# Fitting a Nanobody to the Helices of a DUF1570 Protein

A proline on a helix, with a phenylalanine next to it, marks this site on the DUF1570 domain-containing protein from Chloroflexota. Other helical stretches contribute a row of acidic side chains and an arginine.

Target sequence: MRVLGRELADPFTEFWDEFSPDLTVTESDIENGLSTVFGDQGADATAPYEPRWMSLPDDDLAHHVAHELTHQVMVSRKYPKTMRGVGYPPNSAEARVGEDLEEMVLHPSLEVILEPFGFSHEFILNRMAEGARGGMSSAPVPDYGTPWHFTWAIRHCLLRMELPRHLWTPIETIYTERAPEAAALGRELLDIMLEVGWGGREQALEAMTRTRDCLSLDVQDKVLVLDTDTGRIL

Starting nanobody (VHH): DVQLVESGGGLVQPGGSLRLSCAASESFSKRKIIAWYRQGPGEQRELVAVIGRRGSTRYADSVKGRFTISRDNAKNMVYLLMSNLRPEDTAVYYCNRVAEGPWGQGTQVTVSS

Backbone model:
Amino acid sequence: MRVLGRELADPFTEFWDEFSPDLTVTESDIENGLSTVFGDQGADATAPYEPRWMSLPDDDLAHHVAHELTHQVMVSRKYPKTMRGVGYPPNSAEARVGEDLEEMVLHPSLEVILEPFGFSHEFILNRMAEGARGGMSSAPVPDYGTPWHFTWAIRHCLLRMELPRHLWTPIETIYTERAPEAAALGRELLDIMLEVGWGGREQALEAMTRTRDCLSLDVQDKVLVLDTDTGRIL
Amino acid sequence: DVQLVESGGGLVQPGGSLRLSCAASESFSKRKIIAWYRQGPGEQRELVAVIGRRGSTRYADSVKGRFTISRDNAKNMVYLLMSNLRPEDTAVYYCNRVAEGPWGQGTQVTVSS
Repeated sequence: MRVLGRELADPFTEFWDEFSPDLTVTESDIENGLSTVFGDQGADATAPYEPRWMSLPDDDLAHHVAHELTHQVMVSRKYPKTMRGVGYPPNSAEARVGEDLEEMVLHPSLEVILEPFGFSHEFILNRMAEGARGGMSSAPVPDYGTPWHFTWAIRHCLLRMELPRHLWTPIETIYTERAPEAAALGRELLDIMLEVGWGGREQALEAMTRTRDCLSLDVQDKVLVLDTDTGRIL
Repeated sequence: DVQLVESGGGLVQPGGSLRLSCAASESFSKRKIIAWYRQGPGEQRELVAVIGRRGSTRYADSVKGRFTISRDNAKNMVYLLMSNLRPEDTAVYYCNRVAEGPWGQGTQVTVSS
């Protein structure tokens, strides 16, 4: 099947056959590679496909596209979302914290959906780990309690869940040396994630609410949690 | 939504065998990817075996060579044949269509002397 201008085989074709009835996207939308179709931010429908996607090996591209489409599957399955509080602009650090929290909470459930297909994505994992090591080694350590401090804590939790030990260990070392308070908070988030578990929308809703509250992001409605099944804002 | 119902669990001695069954509550006529998962005490649910739409199979490393997933389209059933069972295989076993929630109640497998 052609995807973003490239011919992809199994496991992607099996993924597409399984989930395409649940998607609003068409084969033509995927073949044309329009970034707006995959929930990518900021490209208009006529813009060229982002160059970073075209540099991936076929297996990693297949995994990445399946990952993006799985977000749409999760919407159809009524997984919760974060929303920014009305007092915060769309591109603020506070708005970003909500998006990062959503990604952290949903990611392990997304991986449960993808795991049966057996996608290979080692290239992406290595680049993610290298990017994290590089960014954390060079960036200023965020002040405690700022939005960037919460982003670092959320990233600690996400990377701990996502990376194999050999890629995680160097990152853990950097956290221990430069940002021990963010690491401690990231471990608290991980404890909540492990206690609640994942693989279902009710677990994701509970985890999203509890991790938001752990970061005090419920205070002053910094981050809202939307139950997409009922429409309730928590 | 179509429920998948697990059965065939029980108590078995180490080295023993069990066959788990997965039946749809309604017609299972559409060929779907079906997977078996398990959750041990205090653990996260983990993938055990997968049968694809065309009958391809995949297994977790911990069960390769001991477990066999199969499909009987005529009976609308998916099976997990577990052989050479070990105490670490003790878990609640679930079948699901690519983690399509909600999860069923599962079937308990206990491997103990």

All structures and changes in binding described here are computed predictions, not measurements. Residues are numbered sequentially along each chain, not by an antibody scheme, and belong to the nanobody unless assigned to the target. Each design is compared with the reference, the best sequence so far.

In the starting model, L47, V50 and R58 gather around target P116, while I33 and V98 touch target F117. R53 and R54 form salt bridges with the target's acidic helix, and CDR3 runs past target R77.

## CDR2 at the target's proline

The first design, V50I, scores far below the reference. Valine rests against target P116, whereas the isoleucine variant cannot be placed reliably on the target. There may be no room for an extra carbon, although no dependable structure confirms this. V50 stays.

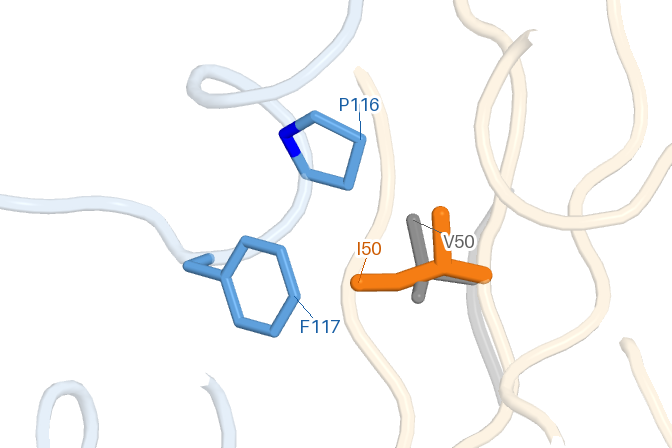
V50I beside target P116 and F117, with the old side chain in gray, the new one in orange and target residues in blue. Dashes in these pictures mark polar contacts in a single prediction; the text follows the consensus of the predictions, so the two can differ.

## The loops facing the target's charged residues

Combining K32H in CDR1 with E100D in CDR3 scores about level with the reference. K32 only grazes target E18, while histidine lies against it and forms a hydrogen bond. D100 keeps the contact with target R77 and adds a salt bridge. R97 now pairs with target E18 and D22 but also approaches the like charge of target R77, and R58 and V98 give up some contact. Gains and losses seem to cancel, and neither substitution is kept.

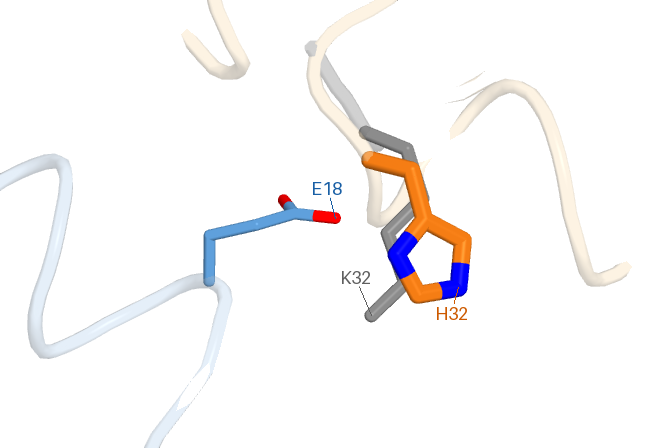
K32H next to target E18.

V50T with E100D is predicted to destabilize the complex. Threonine touches target P116 as valine does, and D100 again pairs with target R77. However, V98 leaves target E18 and F117, and R58 loses its hydrogen bond to the backbone of target E115. Since E100D also appears in the neutral design, suspicion falls on T50, whose hydroxyl may suit a nonpolar ring poorly. The starting sequence remains the reference.

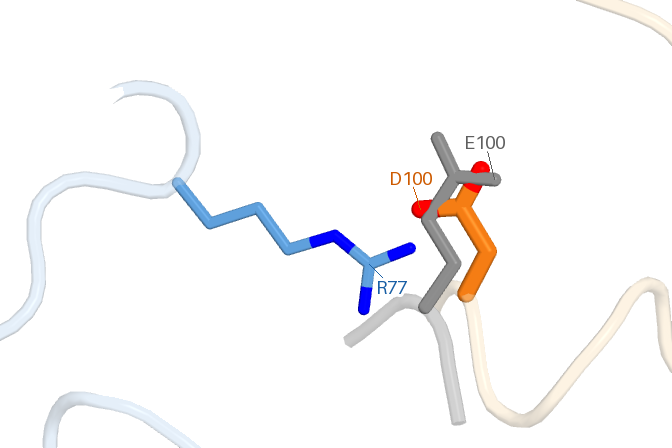
E100D next to target R77.

## Around the target's proline and phenylalanine

G52F in CDR2, together with V98T, scores above the reference. Glycine hardly reaches target E14, but phenylalanine lies against both E14 and F117 of the target, plausibly filling empty space. T98 retains valine's contacts with target F19 and I113 and also hydrogen bonds to target R77, while dropping target E18 and F117. Salt bridges appear from R53 to target D17 and from E100 to target R77. Neither substitution can be credited alone, and both carry forward.

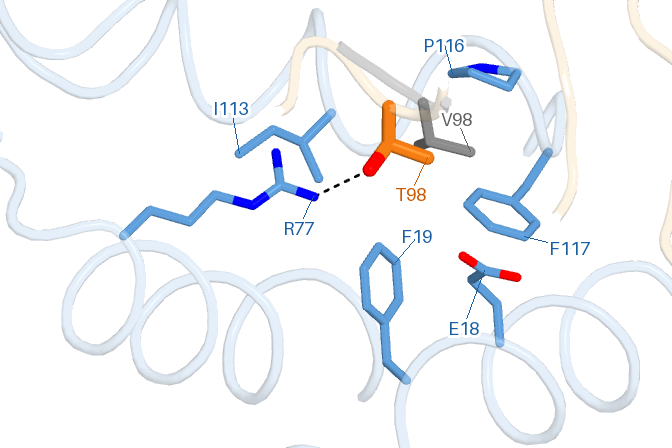
V98T among target E18, F19, R77, I113, P116 and F117.

Pairing F52I with R53H is predicted to destabilize the complex greatly. Isoleucine still meets target E14 but no longer reaches target F117. Histidine, shorter than arginine and mostly uncharged, trades the salt bridge with target D17 for a glancing contact. Either loss could account for the drop, so F52 and R53 stay.

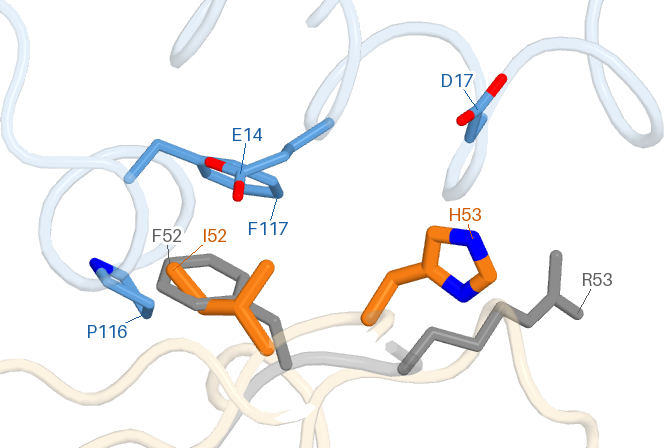
F52I and R53H with target E14, D17, P116 and F117.

V50I, now made alongside F52 and T98, again scores far below the reference. Valine's contact with target P116 gives way to a complex with no trustworthy arrangement. The same result in two backgrounds strengthens the inference that space at position 50 is tight, and valine is retained.

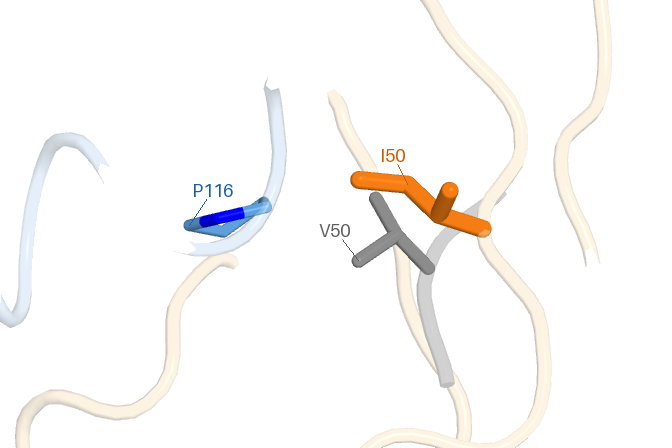
V50I beside target P116.

## CDR3 and the target's arginine

The design with T98I and A99Y is predicted to stabilize the complex. I98 gives up threonine's contact with target F19 but spans target I113, P116 and F117, a nonpolar surface suited to a branched hydrocarbon. Tyrosine settles against target V112 and G199, which alanine only brushes. Both new residues make backbone hydrogen bonds to target R77. Broader nonpolar burial probably outweighs the loss of R58's bond to target E115, and the pair enters the reference.

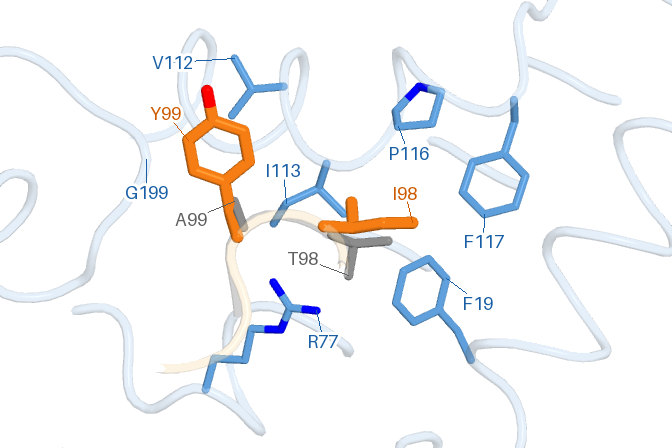
T98I and A99Y with target R77, V112, I113, P116, F117 and G199.

S56T in CDR2 plus Y99W scores far below the reference. Threonine preserves serine's hydrogen bond to target E14. Tryptophan, however, abandons target V112 and G199 for target F19, V73, R77, Y79 and I113, losing the backbone hydrogen bond to that arginine. R53 also loses its salt bridge to target D17. The larger ring may displace the loop, though S56T could contribute. Both are discarded: touching more residues need not mean fitting better.

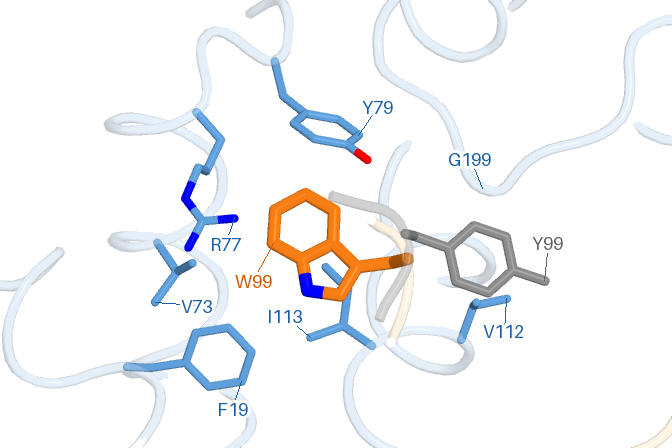
Y99W among target F19, V73, R77, Y79, V112, I113 and G199.

With F28L in CDR1 and E100I, the design scores below the reference. Neither side chain at position 28 touches the target consistently. Isoleucine keeps the contact with target R77 and adds target F19, but offers no opposite charge to the arginine. Hydrogen bonds from I33, S56 and I98 disappear, although R58 regains one. The cause could be the lost charge or a change in how residue 28 supports its loop. The reference is unchanged.

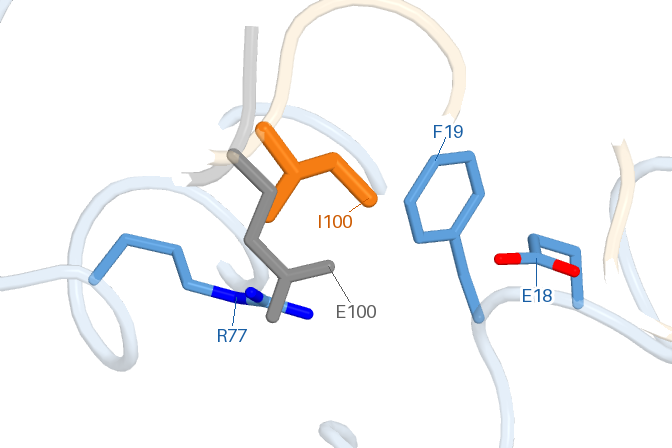
E100I near target E18, F19 and R77.

## The polar side chains of CDR2

R53H with R54L is predicted to destabilize the complex. Histidine stays against target D17, with a hydrogen bond replacing the salt bridge. R54 only skims that aspartate, and leucine makes no lasting contact. Despite added contacts from R58 and I98, removing positive charge beside an acidic helix is probably costly. Both arginines stay.

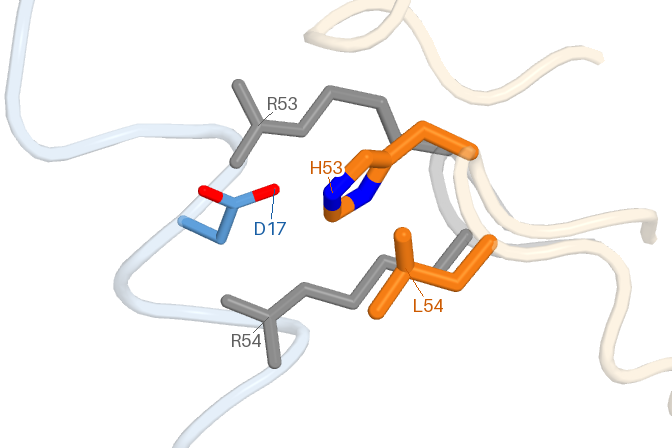
R53H and R54L beside target D17.

The combination of R58Y and I98V scores far below the reference. In the reference, R58 hydrogen bonds to the backbone of target P116 and leans on target F117, and I98 touches both. The variant has no reliable placement to compare. Valine at position 98 is compatible with earlier modelled complexes, which points tentatively to R58Y. Neither is kept.

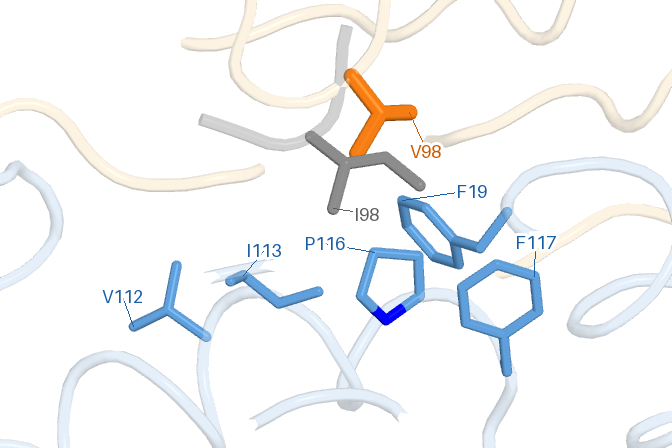
I98V with target F19, V112, I113, P116 and F117.

S56Q with R58S is predicted to destabilize the complex severely. The substitutions replace the hydrogen bond partners of target E14 and the target P116 backbone, and the resulting model is too uncertain to show new contacts. Both designs lacking R58 behave this way, suggesting that it helps position the nanobody, though it is never changed alone. S56 and R58 remain.

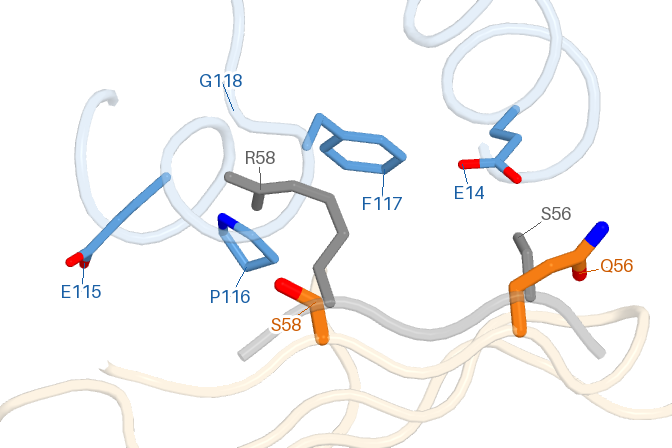
S56Q and R58S with target E14, E115, P116, F117 and G118.

## CDR1 and CDR3 between the target's helices

I33A on its own scores above the reference. Alanine keeps the backbone hydrogen bond to target E18 while shedding isoleucine's packing against target E18 and F117. Meanwhile, F52 reaches target P116 and R54 settles against target D17. The smaller side chain may let CDR2 sit closer, showing why a substitution's neighbours deserve inspection too. A33 carries forward.

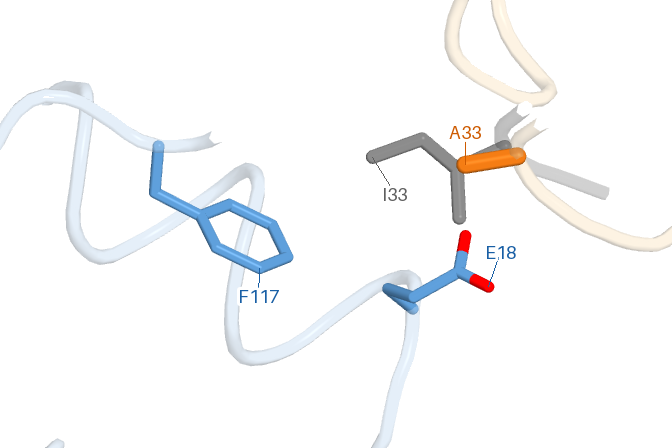
I33A next to target E18 and F117.

Introducing I98F and E100W gives a design that scores below the reference. F98 keeps target P116 and F117 but exchanges target I113 for E18 and F19. W100 spreads over target F19, V73, R77, Y79 and I113 at the cost of glutamate's salt bridge. Residues 98 and 99 both lose their backbone hydrogen bonds to target R77, and K32 parts from target D22. The extra bulk seems to disrupt more than it adds, and both substitutions are dropped.

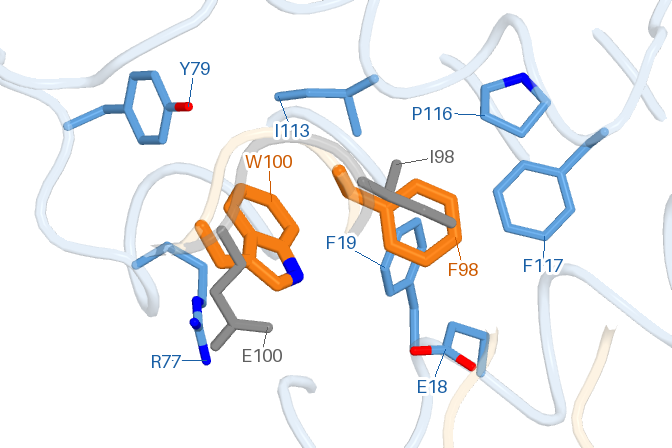
I98F and E100W among target E18, F19, R77, Y79, I113, P116 and F117.

## The interface as a whole

The best design carries I33A, G52F, V98I and A99Y. It scores far above the starting nanobody, and its interface is predicted with confidence.

Final sequence: DVQLVESGGGLVQPGGSLRLSCAASESFSKRKAIAWYRQGPGEQRELVAVIFRRGSTRYADSVKGRFTISRDNAKNMVYLLMSNLRPEDTAVYYCNRIYEGPWGQGTQVTVSS

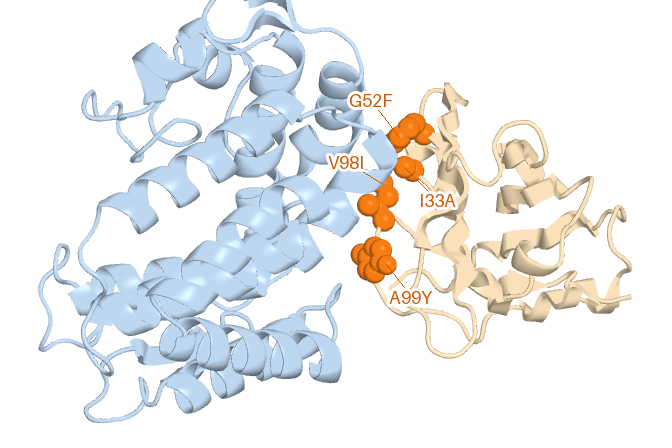
The final complex, with the target in pale blue, the nanobody in pale orange and the side chains that differ from the start as orange spheres.

The predictions favor a closely fitted nonpolar cover over target P116 and F117: leucine at 47, valine at 50, an aromatic ring at 52 and isoleucine at 98, with R58 bonding to the target backbone. They favor a small residue at 33, and tyrosine at 99 to reach target V112 and G199. Of the retained substitutions, only I33A is tested alone.

Around this core, the models prefer complementary polar groups: K32 for target D22, R53 and R54 for target D17, a hydroxyl at 56 for target E14, and an acid at 100 for target R77. They argue against enlarging V50 or making it polar, replacing the CDR2 arginines, and adding CDR3 bulk that sacrifices backbone hydrogen bonds to target R77.